Designing a nanobody against an anti-sigma F factor antagonist

The target was the anti-sigma F factor antagonist from a Clostridiaceae bacterium.

Target sequence: MNLQVKFSNKGNILIVRLIGELDHHASDYVRRKIDGEMIKPTTKNIIFDLSNLSFMDSSGIGIIMGRYRAISRINGQIAVACSNAQILKLLEMSGISKVIQIFSDADKAVKSMLGVTKK

Starting nanobody, numbered sequentially rather than by an antibody scheme: QVQLQESGGGLVQAGGSLTLSCAVSGLTFSSYDFGWFRQAPGKEREFVAAIFWLINFTYYTDSVKGRFTISRDNAKNTVFLQMNSLKPEDTAVYYCAASEDINDLELNGRSAVDYWGQGTQVTVSS

The two are predicted to dock like this:
Amino acid sequence: MNLQVKFSNKGNILIVRLIGELDHHASDYVRRKIDGEMIKPTTKNIIFDLSNLSFMDSSGIGIIMGRYRAISRINGQIAVACSNAQILKLLEMSGISKVIQIFSDADKAVKSMLGVTKK
Amino acid sequence: QVQLQESGGGLVQAGGSLTLSCAVSGLTFSSYDFGWFRQAPGKEREFVAAIFWLINFTYYTDSVKGRFTISRDNAKNTVFLQMNSLKPEDTAVYYCAASEDINDLELNGRSAVDYWGQGTQVTVSS
Repeated sequence: MNLQVKFSNKGNILIVRLIGELDHHASDYVRRKIDGEMIKPTTKNIIFDLSNLSFMDSSGIGIIMGRYRAISRINGQIAVACSNAQILKLLEMSGISKVIQIFSDADKAVKSMLGVTKK
Repeated sequence: QVQLQESGGGLVQAGGSLTLSCAVSGLTFSSYDFGWFRQAPGKEREFVAAIFWLINFTYYTDSVKGRFTISRDNAKNTVFLQMNSLKPEDTAVYYCAASEDINDLELNGRSAVDYWGQGTQVTVSS
């Protein structure tokens, strides 16, 4: 398995860092890890940090959208951090970029969720 | 009570086309993902196609890509499967499926299907 999932928190924001290759072989593992972390009562918002992914296929779209559905039910916010051009193409082609804001890095996404943005 | 009612199956010659419909009631249609599965005699039920609730994103098993198109009409609470260029290998009972988690599925993968339809027979003769 060429994928690691790491978690960090900024207040009520869960940051999910995916490292390596996210494909259908890893999808069950990733879903279980994220869902286990999301059920914690402190989690209200989620950021998918894809900055360390070298590859993502359509199974990654399903993982993001499933968690989007879950976070939306509790009126939370969701964002994606990504700068890899190939993965950005997949996010755009899937239509994710029309419903989820994409930032160049996780720090920018955090600032946006906290309302600390420049004029 | 949730109901998924398939229709549009039948006998068709190879190279022909069919449109399957799945009328859905008893759930909030716009908040569910939908898919089509099929089961040939003596084989396990297999994934065919899925469509997500929010984004215009669809998945297909490799053997139907370019030939089948899944769509949904939220105003009519109906899911469709347009099947073109049909082959004898497409012969199966086709099942409509609904899930709040189907968007977590891999192509050809397992799913946490919440509701199944009764199935409609598609027979493709050579």

All structures and effects on binding described here were computed predictions, not measurements.

1. The first mutant carried D33Y in CDR1, where the aspartate had formed a salt bridge with target R69. It scored below the starting design and could not be placed on the target with confidence. Tyrosine has no negative charge to pair with arginine, so losing the bridge was the likely cost.

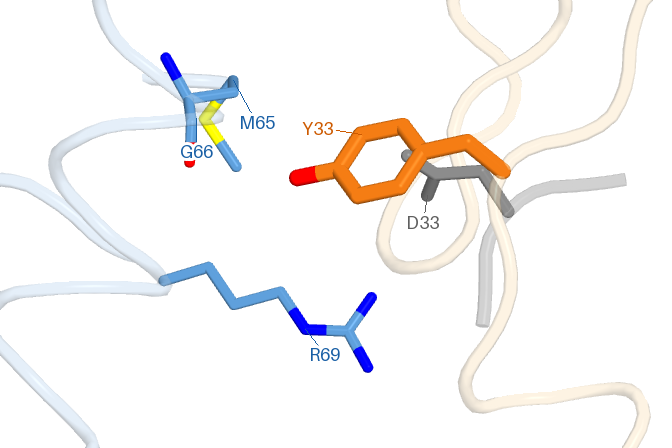
D33Y near target M65, G66 and R69, with the old side chain in gray, the new one in orange and target residues in blue. Only one of the repeated predictions is pictured each time, with dashes for its possible hydrogen bonds; the discussion ignores those that don't recur across predictions.

2. I55M in CDR2 was paired with E106S in CDR3. I55 had rested against target M65, G95, I96 and V99, while E106 had touched target H24 and hydrogen-bonded to S27. Predicted binding was weaker than for the starting design. No reliable pose emerged, and either substitution could have been responsible.

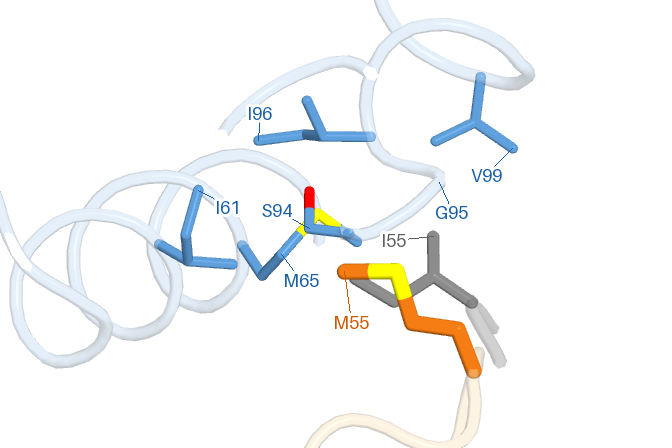
I55M among target I61, M65, S94, G95, I96 and V99.

3. L54Y replaced a CDR2 leucine that lay against target M65, Y68 and V99. The mutant underperformed the starting design in silico, and its placement was uncertain. This largely hydrophobic patch may have had too little room for a ring tipped with a polar hydroxyl.

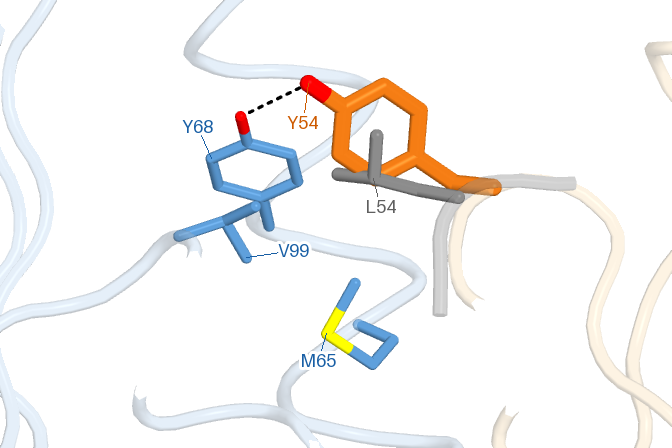
L54Y beside target M65, Y68 and V99.

4. F52D in CDR2 came with E100D in CDR3. F52 had covered target I61, G62 and M65, and E100 had made a backbone hydrogen bond to target R69 and a salt bridge with R73. The pair gave a predicted gain and became the current lead. D52 only grazed M65, and D100 kept the hydrogen bond without the bridge. Elsewhere, binder W53 and Y59 gained hydrogen bonds to the backbone of target M65 and G62, respectively, and binder D101 paired with target R31. The smaller side chains may have let the loops settle differently, though neither could be credited alone.

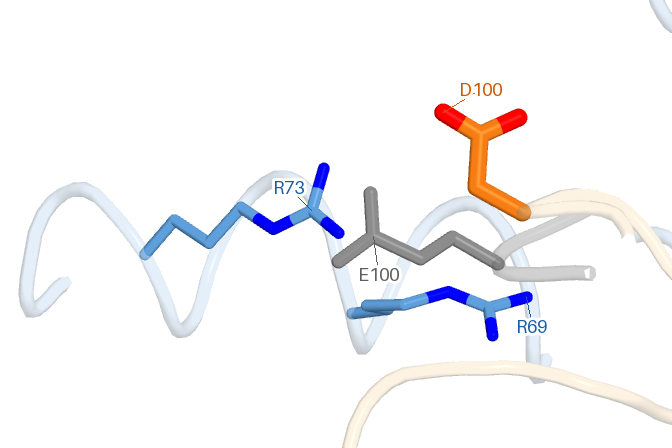
E100D with target R69 and R73.

5. Two CDR3 substitutions, S99T and L107N, changed a serine that brushed target R69 and a leucine that leaned on target H24. This mutant scored below the current lead. T99 still brushed R69, while N107 kept the H24 contact and added a hydrogen bond to target S27. These contacts did not explain the loss.

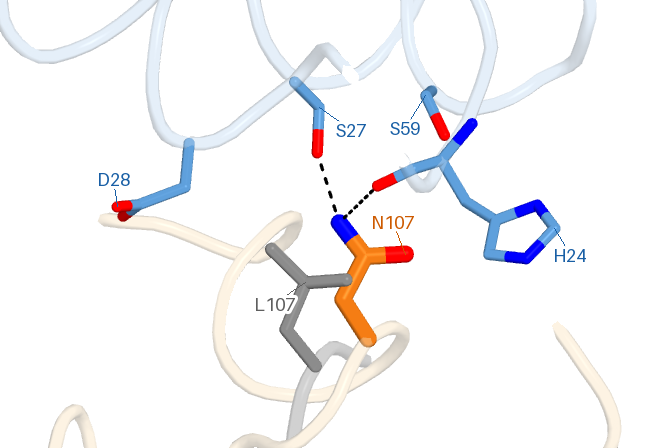
L107N near target H24, S27, D28 and S59.

6. W53F was combined with S99I. In CDR2, W53 had packed against target M65, Y68 and R69 and hydrogen-bonded to the M65 backbone, whereas S99 had scarcely reached R69. A large predicted loss followed, with no dependable pose. Phenylalanine lacks the ring NH through which tryptophan donates a hydrogen bond, a plausible cause, although the bulkier isoleucine may also have mattered.

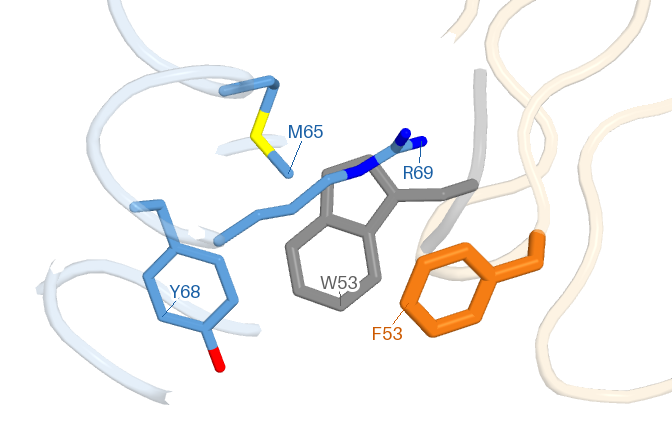
W53F against target M65, Y68 and R69.

7. D52F restored the original phenylalanine at a position in faint contact with target M65, and D100W replaced the residue whose backbone bonded to target R69. Predicted binding was far weaker, and the complex was not confidently modelled. Tryptophan may have suited the basic surface at target R69 and R73 poorly, and the reversion may have undone the earlier shift in contacts.

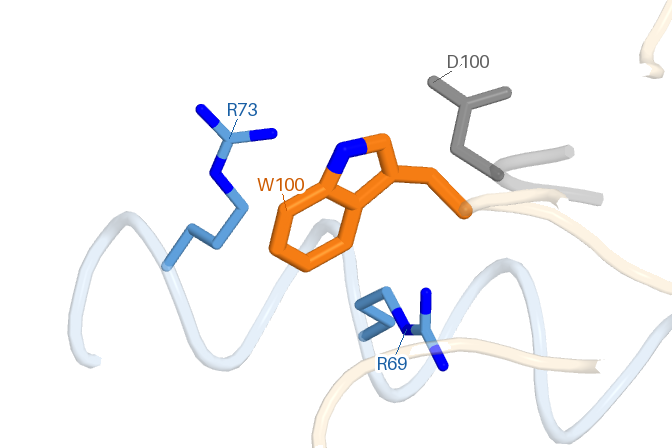
D100W beside target R69 and R73.

8. The next mutant joined S31T in CDR1 to F57S in CDR2. Binder S31 had made a backbone hydrogen bond to target R69, and F57 had lain across target S58, I61 and S94. It scored far below the current lead and had no trustworthy pose. Losing the aromatic ring seemed the likelier cause, since threonine can keep a backbone bond, but neither change was tested alone.

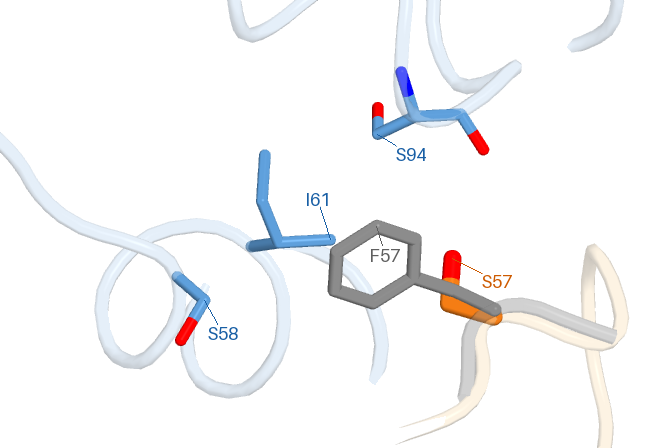
F57S laid onto the earlier design's pose, with target S58, I61 and S94.

9. N103R and L107W enlarged two CDR3 residues that had touched target G62 and H24, respectively. Together they were expected to reduce affinity sharply. Their new contacts could not be established. Crowding was one possibility, and repulsion between the added arginine and target R31 or R67 was another.

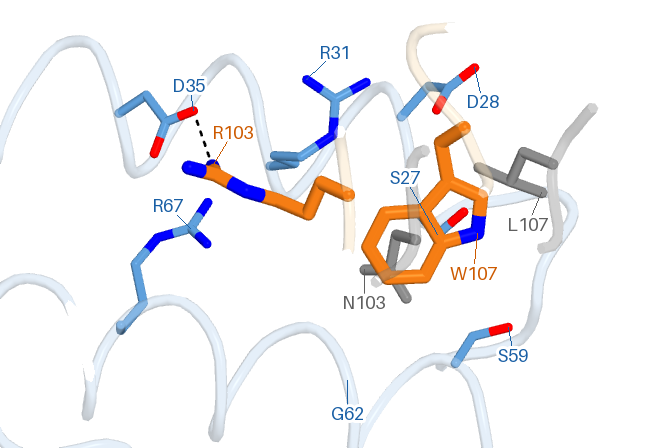
N103R and L107W with target S27, D28, R31, D35, S59, G62 and R67.

10. D101S removed a CDR3 carboxylate that had formed salt bridges with target R31 and R67 while lying near the like-charged target D35. The mutant underperformed the current lead by a wide margin in silico, and its position on the target was unresolved. Attraction to the arginines had probably outweighed any repulsion from D35.

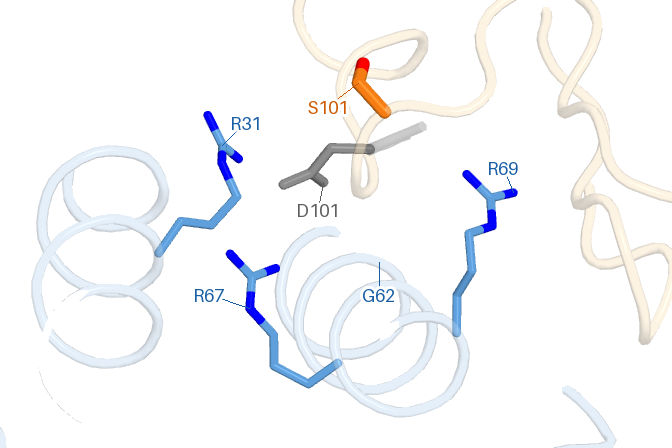
D101S near target R31, G62, R67 and R69.

11. D52Y was tried with N103R. The aspartate had made only glancing contact with target M65, and the asparagine had sat against target G62. The result was a large predicted loss without a reliable complex. Both mutants containing N103R had now fared poorly, which cast suspicion on the arginine, but each also carried a new aromatic residue.

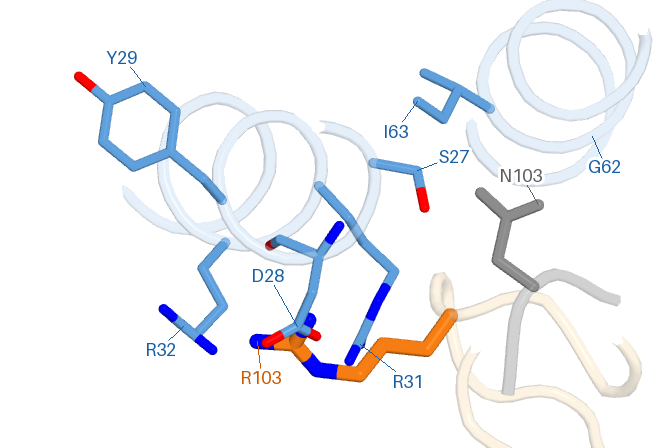
N103R overlaid on the earlier design's pose, with target residues including D28, R31, G62 and I63.

12. F57I accompanied D101S, altering the ring that covered target S58, I61 and S94 and the charge that paired with target R31 and R67. This combination scored far below the current lead, with no convincing placement. Because D101S alone had produced a large predicted loss, the mutant revealed little about isoleucine at position 57.

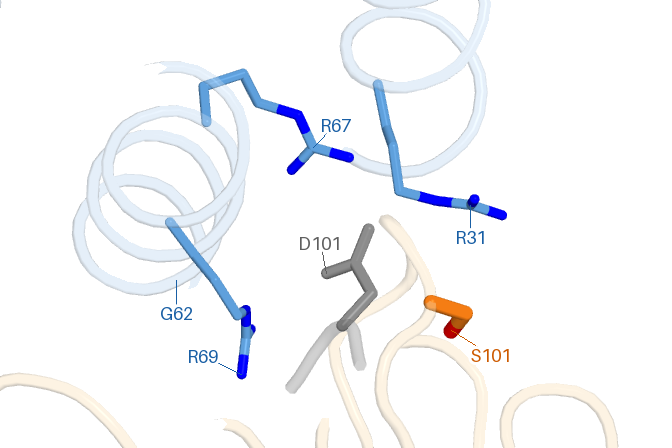
D101S laid onto the earlier design's pose, with target R31, G62, R67 and R69.

13. L54W and N103I changed the leucine beside target M65, Y68 and V99 and the asparagine beside target G62. Predicted binding was much weaker, and the pose was uncertain. As with L54Y, a large ring may have overfilled the leucine's site, although a contribution from N103I could not be excluded.

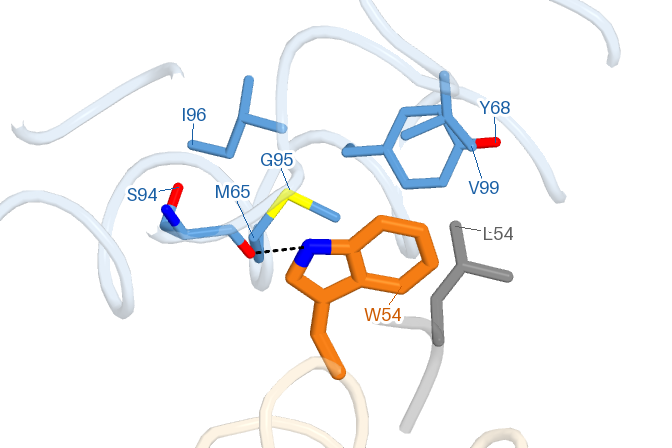
L54W among target M65, Y68, S94, G95, I96 and V99.

14. S99Q and D100Y altered CDR3 neighbours that had both met target R69, the first lightly and the second through a backbone hydrogen bond. They were expected to reduce affinity greatly, and no pose could be trusted. Like the mutant containing D100W, this one suggested a preference for a small or acidic residue at position 100 without isolating it.

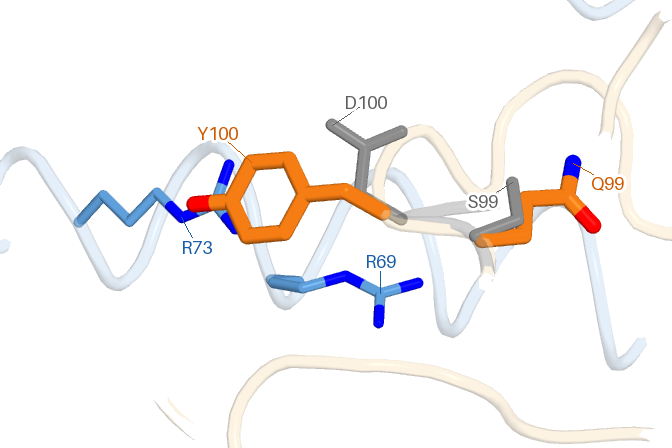
D100Y and S99Q overlaid on the earlier design's pose, with target R69 and R73.

15. G109R put a long side chain on a CDR3 position that had made no consistent contact with the target. The mutant scored far above the current lead and replaced it. R109 packed against target R31 despite their like charges. Binder Y59 gained packing against target G62, and binder N103 gained hydrogen bonds to the G62 backbone and target R67. Meanwhile, binder W53 lost its bond to target M65, Y59 its packing against target S58, and D101 its bridge to target R31. The added packing, or a stiffer loop once glycine was gone, may have favored this arrangement.

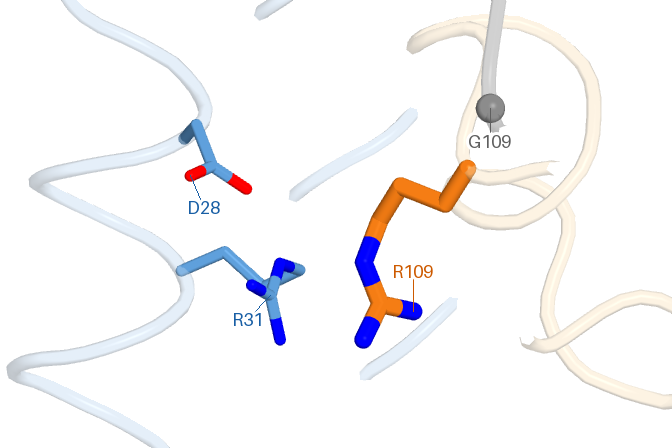
G109R near target D28 and R31.

16. R109D reversed the charge of the residue lying against target R31. Predicted binding was essentially unchanged, so the current lead kept its arginine. D109 formed salt bridges with target R31 and R32 but approached the acidic target D28. Binder Y59 and D101 recovered their lost contacts, while N103 exchanged its bond to target G62 for packing against I63. These trades may have cancelled out, and the tolerance of opposite charges suggested that replacing glycine mattered more than the sign of the charge.

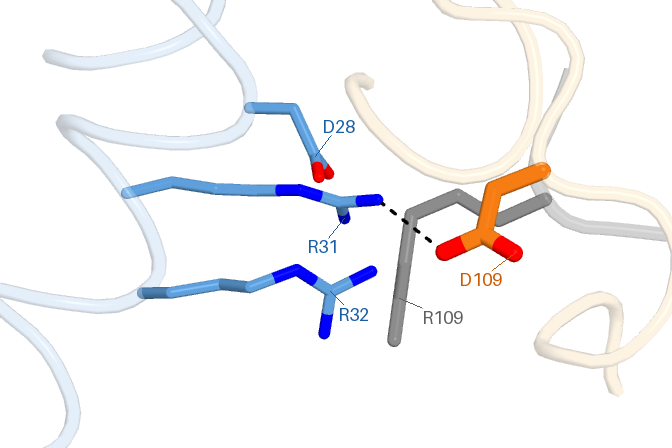
R109D with target D28, R31 and R32.

17. N103T and E106L were made together in CDR3. N103 had touched target R31 and hydrogen-bonded to R67 and the G62 backbone, whereas E106 by now only skimmed target H24, S59 and G62. The mutant outperformed the current lead in silico and took its place. T103 packed against target I63, L106 met target S59, and binder Y59 regained target S58. Closer packing may have made up for the lost hydrogen bonds, though each substitution's share was unknown.

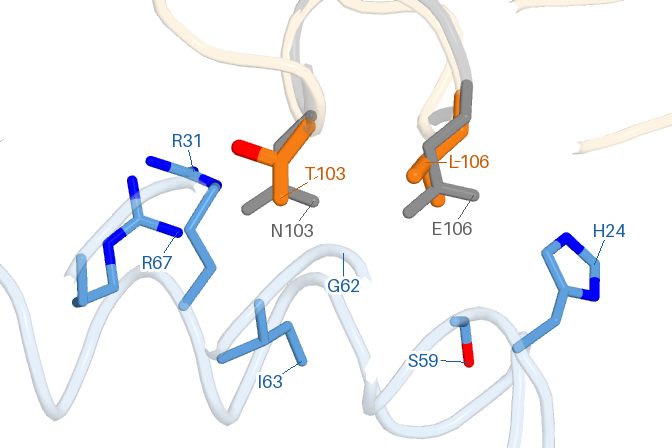
N103T and E106L with target H24, R31, S59, G62, I63 and R67.

18. Y59H in CDR2 was combined with R109Y. Y59 had contacted target S58 and G62 and hydrogen-bonded to the G62 backbone, while R109 had rested on target R31. A predicted loss left the current lead in place. H59 touched and hydrogen-bonded to S58, and Y109 bonded to target D28 and packed against D28 and R31. Binder D101 and T103 gained polar contacts with R31, and T103 also reached G62, but binder F57 lost its packing on target S94 and L107 on D28. Losing the tyrosine's hold on G62 may have outweighed the additions, though R109Y could also have contributed.

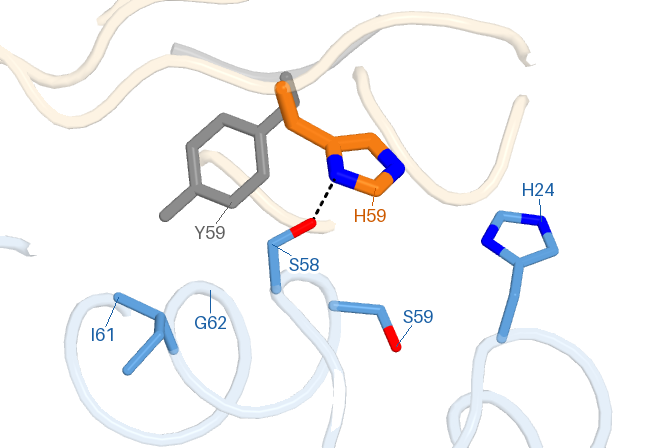
Y59H near target H24, S58, S59, I61 and G62.

The best design overall was mutant 17, which carried F52D, E100D, N103T, E106L and G109R. Its interface was modelled with confidence, and its predicted binding was far stronger than that of the starting nanobody.

Final sequence: QVQLQESGGGLVQAGGSLTLSCAVSGLTFSSYDFGWFRQAPGKEREFVAAIDWLINFTYYTDSVKGRFTISRDNAKNTVFLQMNSLKPEDTAVYYCAASDDITDLLLNRRSAVDYWGQGTQVTVSS

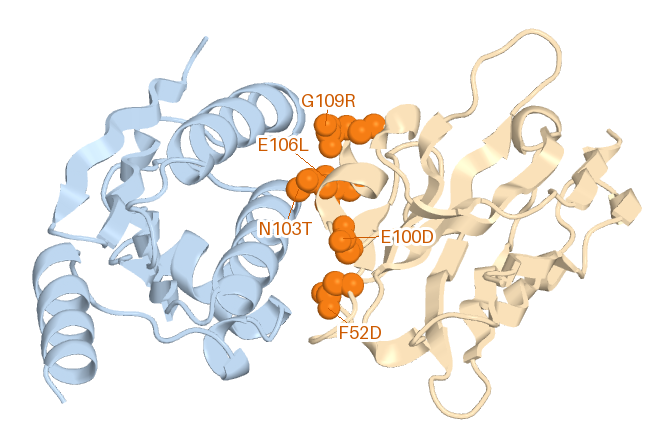
The final complex, with the target in pale blue, the binder in pale orange and side chains that differ from the start as orange spheres.

The predictions favored a hydrophobic CDR2 over the target surface around I61, M65, Y68 and V99. Binder W53 and F57 supplied aromatic rings, L54 and I55 supplied branched aliphatic side chains, and Y59 added a hydrogen bond to the backbone of target G62. Beside this patch, they favored acidic residues facing the target's arginines: binder D33 with R69, D100 with R73 (a bridge present in the final model) and D101 with R67. Binder S31 and D100 also held R69 through backbone hydrogen bonds.

Further along CDR3, the favored design had I102 and a compact T103 against target G62 and I63, leucines at 106 and 107, and arginine rather than glycine at 109, where aspartate served about equally well. Single substitutions argued against removing the charge at binder position 33 or 101 and against tyrosine at 54. Paired substitutions argued, less firmly, against shrinking the rings at 53, 57 or 59, placing aromatics at 52 or 100, and adding bulk at 99, 103 or 107.